The target was an AA1-like domain-containing protein from the fungus Sporothrix, possibly a single domain of the full protein.

Target sequence: MLSRFVTLGLATLLALLGPSPVAAAPKHYVFLDAPADNTYAWTVTSWVAGYSEDDALCSYNFNISGPFSGGQMPIPAFVAYCAGTGVGAPYALCHITDLRNTTKRRQVAAKLLPGNETTATEARLAVSYRFDDLNVADAWWNYTSYATQPYSNTVAGGGGAAVLTNGTTFTMTPSEVFGVA

Starting binder, a 63-residue minibinder: RFYFFIKPKSPDFRDLSPDDLKSLLSSSFPFNYVLVAVSESDMDEEEKKEVEEREKEQEKIFQ

Structure prediction before any mutation:
Amino acid sequence: MLSRFVTLGLATLLALLGPSPVAAAPKHYVFLDAPADNTYAWTVTSWVAGYSEDDALCSYNFNISGPFSGGQMPIPAFVAYCAGTGVGAPYALCHITDLRNTTKRRQVAAKLLPGNETTATEARLAVSYRFDDLNVADAWWNYTSYATQPYSNTVAGGGGAAVLTNGTTFTMTPSEVFGVA
Amino acid sequence: RFYFFIKPKSPDFRDLSPDDLKSLLSSSFPFNYVLVAVSESDMDEEEKKEVEEREKEQEKIFQ
């Protein structure tokens, strides 16, 4: 395990990415997450989603939290509440509900994606988390996670609106990241 | 200025060998993904379009 000698952060990564001695080759850098047990995930709780045949009337509301991650690219923790309507609608801002005292911005947004033939009865959730880098001024990151979950009111019986019960819980892990530094 | 993309592995993509990673000192990264970084001066047209699209989306969603 060579990773025990130095822990790299964003500032060190930017120094390594500086002017390249080989102008044609080092356009991109690839980093592999070595631990097989990487379990970073966001937890959605109180998930409720309302199905309608009119895409504009589909709805969702839930709480979501993400832990602090202190690896190479630190990710600040967050807790947020998200609610919105419309499959294919633009992202709607969530409300950060934790009480963290920071000048570093954190923002969460959610939306429902259009389905396809195999997902017509399931909600396709996207959650996007943007935050200022904890260490490098003017740098920021945007992580996006996707999940597919049943609508709460599409249970057997076919009558449309089902009795909404307590919300459900699931996890999602970011699959897209964008950063600027 | 640098732009960073972390993409999930695709069916056609394989992890770089451990030997390729020996030139870097690393800690655990929270995802099993590939980090791609490109300087503003080295971006090709596809990358420029992706950056423009993502920054426009950021402005619509956040701020």

The site centered on the target's C-terminal strand, S175 to A181, with the stretch around K27 to L32 on one side and a surface including Y91, L93, R130, W140 and N142 on another. The binder's first strand paired with target G179 and A181 through backbone hydrogen bonds. Its second strand ran beside target H28 to F31, and its second helix reached from target K27 across F178 to L93 and R130.

All structures and outcomes here came from computation, and none was confirmed by experiment. Each design applied one or more swaps to the running best, initially the starting binder, and was compared with it.

## Design 1: F2K, L21V, F29V

Together, F2K, L21V and F29V were disfavored by the calculation. Binder F2, in the first strand, had rested against target L14 and L17 and formed a backbone hydrogen bond with A181. Binder L21 had met target F31, and binder F29 had met D33 and M73. The variant could not be placed reliably. Losing hydrophobic surface was a plausible cause, but no single swap could be blamed.

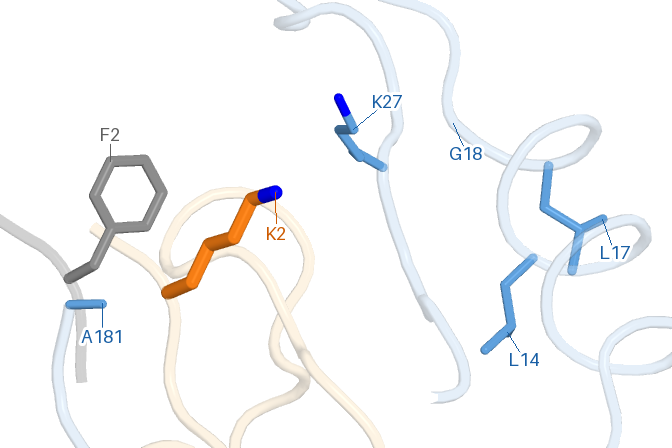
F2K near target L14, L17 and A181, with the old side chain gray, the new one orange and target residues blue. Dashes in these pictures mark polar contacts in a single prediction; a bond that most other predictions lack is treated as absent in the text.

## Design 2: A37S

With A37S, predicted affinity fell. Binder A37, in the second strand, had only grazed target L17, H28 and Y29, yet adding a hydroxyl left no dependable binding arrangement. This suggested that the position had little room for a larger or more polar side chain.

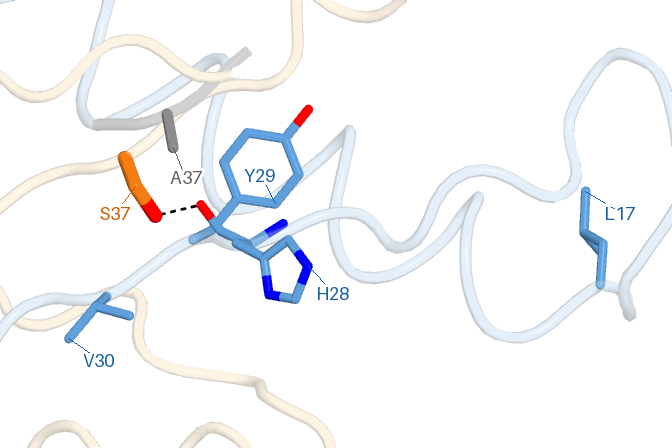
A37S beside target L17, H28, Y29 and V30.

## Design 3: P30L

The loop swap P30L was predicted to be harmless. The binder's proline had leaned on target Y40, whereas the leucine met S175 in a shifted pose. One contact apparently substituted for the other, and without a gain the swap was not kept.

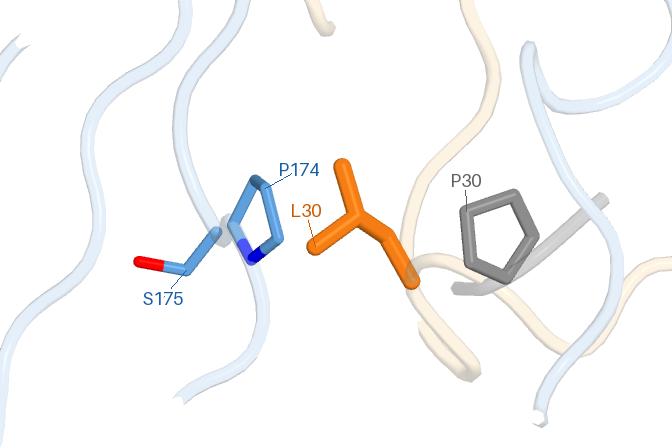
P30L near target P174 and S175, with the old binder laid onto the new pose.

## Design 4: V34D, E55I, F62L

The modelled interaction got weaker with V34D, E55I and F62L. Binder V34 had brushed target V30 and F31, and E55 had lain against F178. Binder F62, near the end of the second helix, had nestled among target L93, Q107, V108, A109, S128 and R130. No convincing complex emerged. Leucine may have underfilled that pocket, or aspartate, a poor strand former, may have unsettled the second strand.

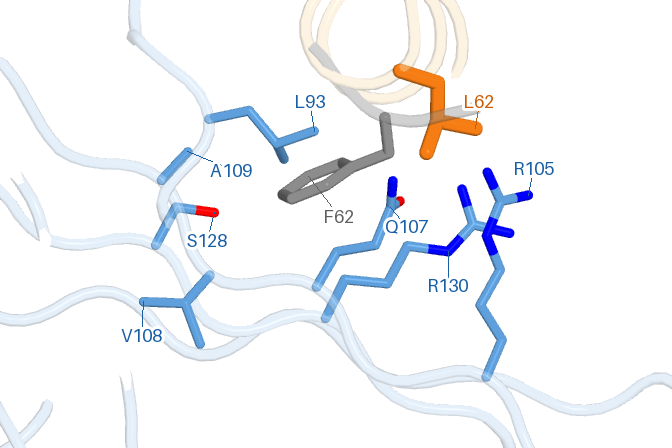
F62L among target L93, Q107, V108, A109, S128 and R130.

## Design 5: F29H

F29H left predicted affinity about the same. The phenylalanine in this binder loop had contacted target D33 and M73, while the more polar histidine only skimmed D33. The pose shifted, and binder D20 came against target F31. The original ring's contacts therefore seemed replaceable.

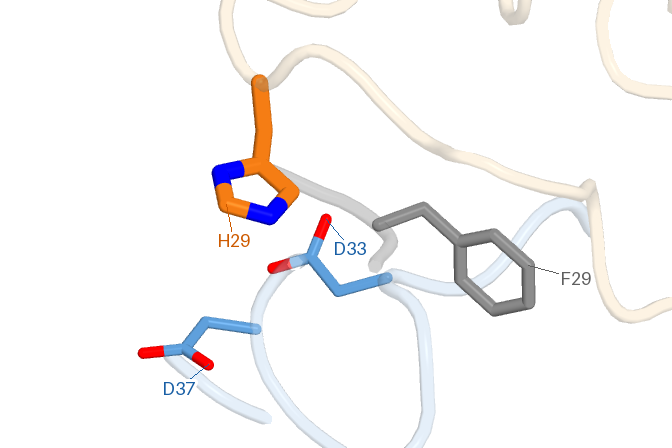
F29H near target D33 and D37, with the old binder laid onto the new pose.

## Design 6: S39F

The calculation was indifferent to S39F. Binder S39, in the second strand, had no consistent partner, and the phenylalanine reached target P19. Binder L35 also gained a backbone hydrogen bond with target V30, while binder R1 lost touch with V180. The added hydrophobic contact brought no net benefit.

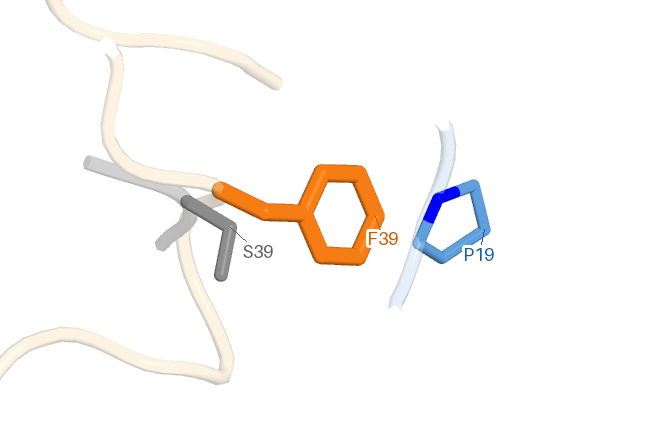
S39F beside target P19.

## Design 7: V51A

V51A was computed to be neutral. In the binder's second helix, valine had pressed against target F178, which the shorter alanine hardly reached. Binder E55 traded F178 for target W140, and binder L35 picked up W141. These adjustments may have compensated for the smaller side chain.

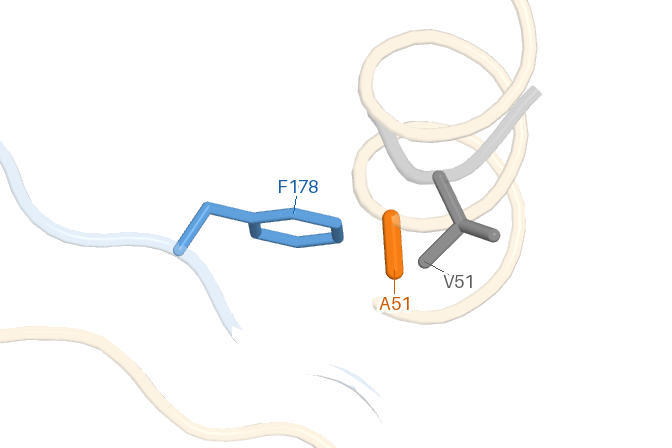
V51A beside target F178.

## Design 8: L21K, V36L, R54K

Combining L21K, V36L and R54K hardly changed the modelled interaction. Binder K21 kept little of the leucine's contact with target F31, but L36 reached target K27 and Y29, where valine had only grazed H28 and Y29. Binder K54 stayed against target F178 and added a salt bridge to E176.

The second strand also gained backbone hydrogen bonds, from binder L35 to target V30 and from binder A37 to target H28. Gains and losses may have canceled, and the starting binder remained the running best.

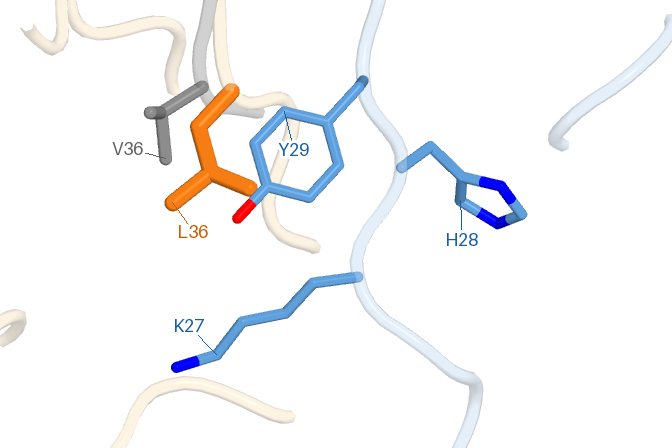
V36L beside target K27, H28 and Y29.

## Design 9: R1M

R1M was predicted to be harmful. The binder's N-terminal arginine had lain against target V180, and with methionine the binder's placement became uncertain. That contact did not explain the result, since methionine should suit a valine neighbor. The lost positive charge may have mattered, although no salt bridge had been seen.

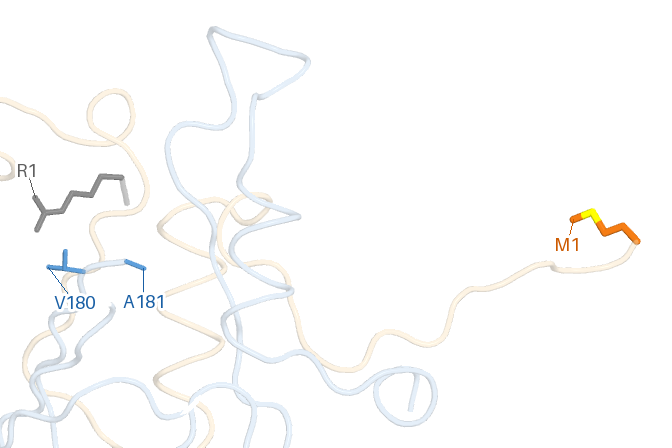
R1M near target V180 and A181, with the variant laid onto the earlier design's pose.

## Design 10: F2M, F5V, L21P

The set F2M, F5V and L21P was computed to be unfavorable. Binder F2 had contacted target L14, L17 and A181, F5 had lightly touched V177 and F178, and L21 had met target F31. No trustworthy pose remained. The first strand lost two aromatic rings, while proline, lacking a backbone NH, could have disrupted the first helix. These effects could not be separated.

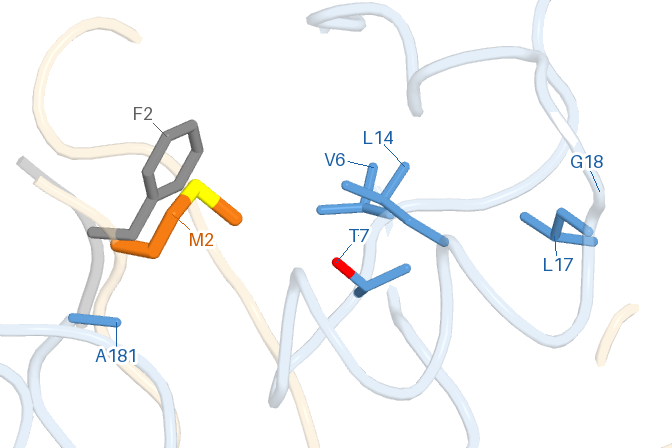
F2M near target L14, L17 and A181.

## Design 11: L35A, A37E, Q58F

Predicted affinity dropped when L35A, A37E and Q58F were made together. Binder L35 had skimmed target V30, F31 and M73, and A37 had skimmed L17, H28 and Y29. Binder Q58 had hydrogen-bonded to target R130 and N142 while lying against W140. The variant found no reliable placement. Glutamate was larger still than the serine tried at position 37, and phenylalanine could not replace glutamine's hydrogen bonds, so several causes were plausible.

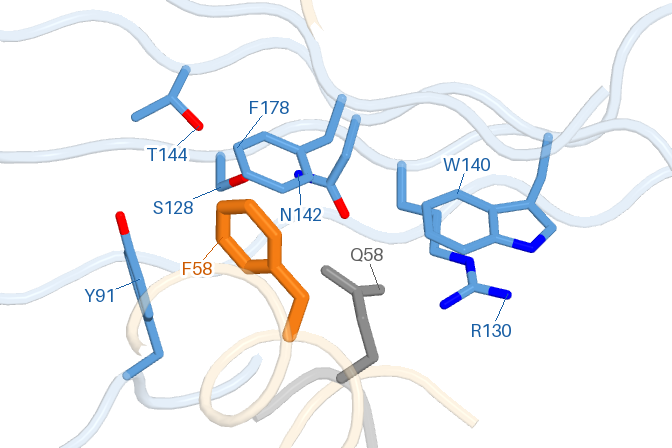
Q58F among target R130, W140, N142 and F178.

## Design 12: Q58M

On its own, Q58M weakened the modelled interaction. Methionine resembles glutamine in length but lacks the amide that had bonded to target R130 and N142, and the predicted complex was no longer well defined. Consistent with the phenylalanine variant, this suggested that binder position 58 needed hydrogen bonding as well as bulk.

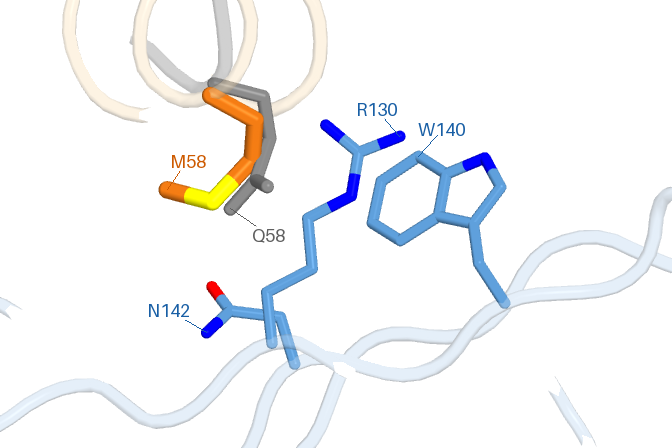
Q58M beside target R130, W140 and N142.

## Design 13: R1K

R1K was favored by the calculation, and this design became the running best. The binder's lysine lay against target V180 just as the arginine had, so the contact did not explain the gain. Set beside R1M, the result suggested a preference for positive charge here, with lysine the better carrier.

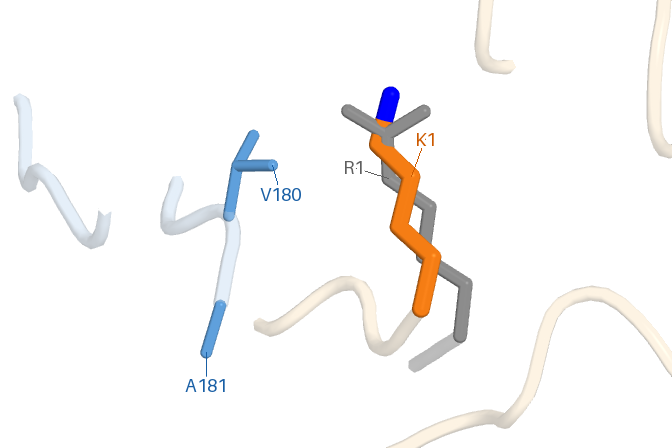
R1K beside target V180 and A181.

## Design 14: F4R, S17P, F31L

Adding F4R, S17P and F31L made predicted affinity fall sharply. In the running best, binder F4 sat among target L10, W141, G179 and A181 and formed a backbone hydrogen bond with G179. Binder loop residues S17 and F31 had no lasting target contacts in that model. The variant had no credible pose. A charged arginine in F4's hydrophobic setting was the likeliest cause, though it was not tested alone.

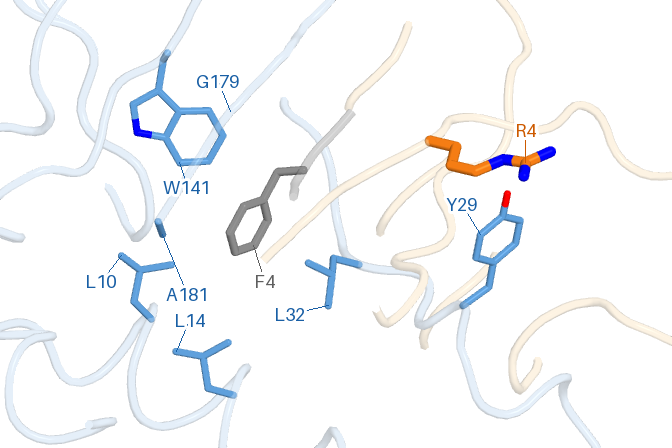
F4R among target L10, W141, G179 and A181, with the variant laid onto the earlier design's pose.

## Design 15: R14D, F29A, R54K

R14D, F29A and R54K were predicted to be helpful as a group, and joined R1K in the running best. Binder loop positions 14 and 29 had no regular target partner before or after, and K54 lay against target F178 as arginine had. The pose shifted, parting binder F2 from target L14 and L17 and binder F4 from L10. These contacts did not account for the improvement, and no swap could be credited individually.

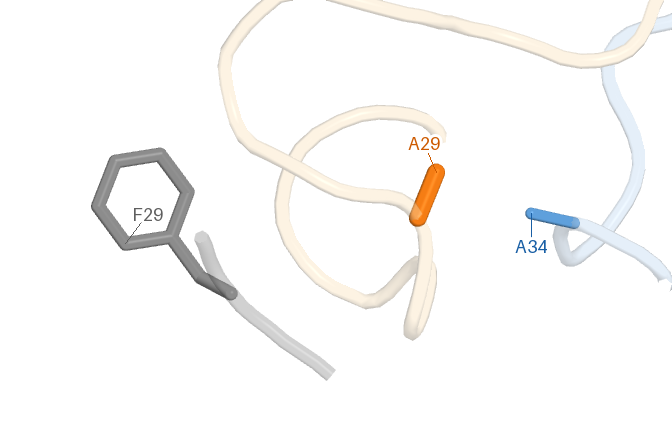
F29A near target A34, with the old binder laid onto the new pose.

## Design 16: L35A

Tested alone, L35A was strongly disfavored by the calculation. In the running best, binder L35 formed a backbone hydrogen bond with target L32, and its side chain rested against L32 and M73. With alanine, the binder could not be positioned with any certainty. Alanine keeps the same backbone groups, so the leucine's hydrophobic bulk probably helped hold the second strand in place.

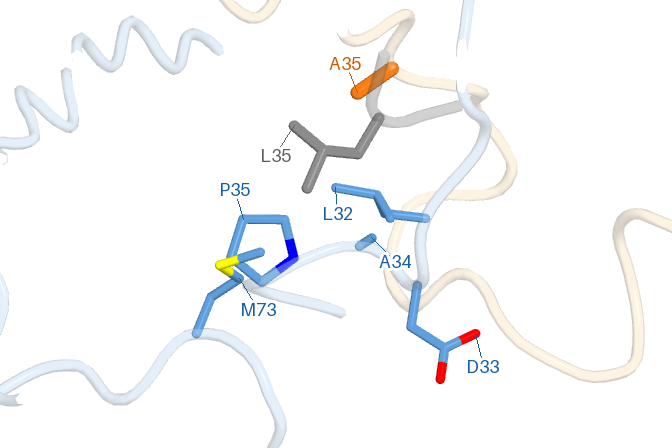
L35A near target L32 and M73, with the variant laid onto the earlier design's pose.

## Design 17: A37G

With A37G, the modelled interaction got much stronger, and the swap was kept. Both alanine and glycine formed a backbone hydrogen bond with target V30, but the pose shifted. Binder F2 gained contact with target V30, F5 with F178 and I6 with S175. Binder L35 lost its side-chain contact with target L32, as did binder D42 with H28.

Removing the methyl group may have let both binder strands settle more snugly. That reading also fitted the unfavorable designs carrying serine or glutamate here.

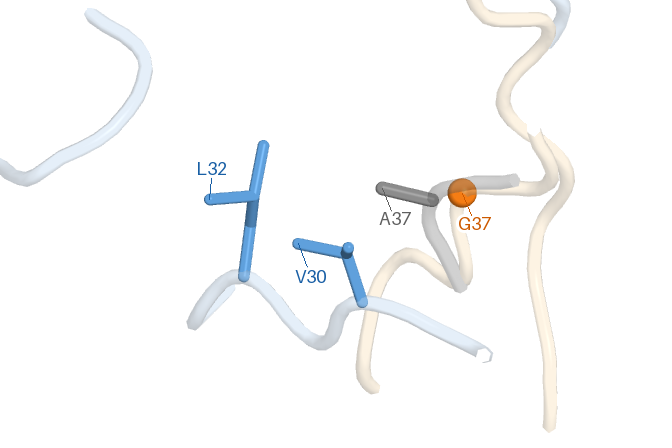
A37G beside target V30 and L32.

## What the predictions favored

The best design overall carried R1K, R14D, F29A, A37G and R54K. It was computed to be far more favorable than the start, with a confidently predicted interface.

Final binder: KFYFFIKPKSPDFDDLSPDDLKSLLSSSAPFNYVLVGVSESDMDEEEKKEVEEKEKEQEKIFQ

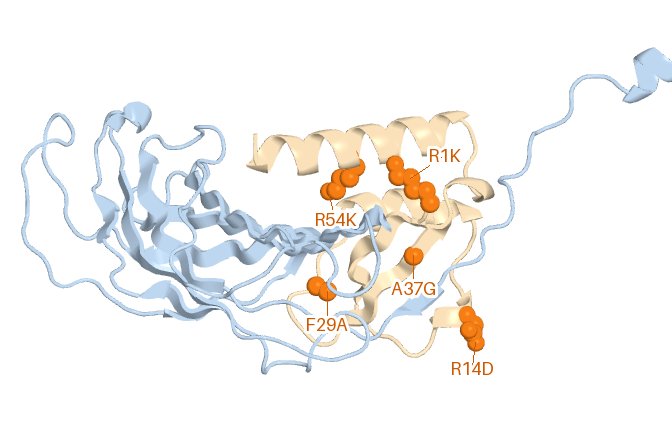
The whole final complex, with the target pale blue, the binder pale orange and side chains that differ from the start as orange spheres.

The predictions favored a binder that paired backbones with two target strands: binder F2 and F4 with target A181 and G179, and binder L35 and G37 with target L32 and V30. Single swaps supported a substantial hydrophobic side chain at binder position 35, which finally met target M73, W141 and V177, and glycine at 37. They also supported lysine at position 1 and a hydrogen-bonding glutamine at 58, beside target W140 and N142.

The aromatic binder residues F2, F4 and F62 looked worth keeping, with F4 against target L32 and W141, and F62 in the pocket around L93, A109 and R130. They were only changed alongside other swaps, so that evidence was weaker. Binder positions 29, 30, 39 and 51 tolerated the single swaps tried.

The calculations argued against shrinking binder L35, enlarging position 37, or replacing position 1 or 58 with a nonpolar side chain, and more tentatively against putting a charge at position 4.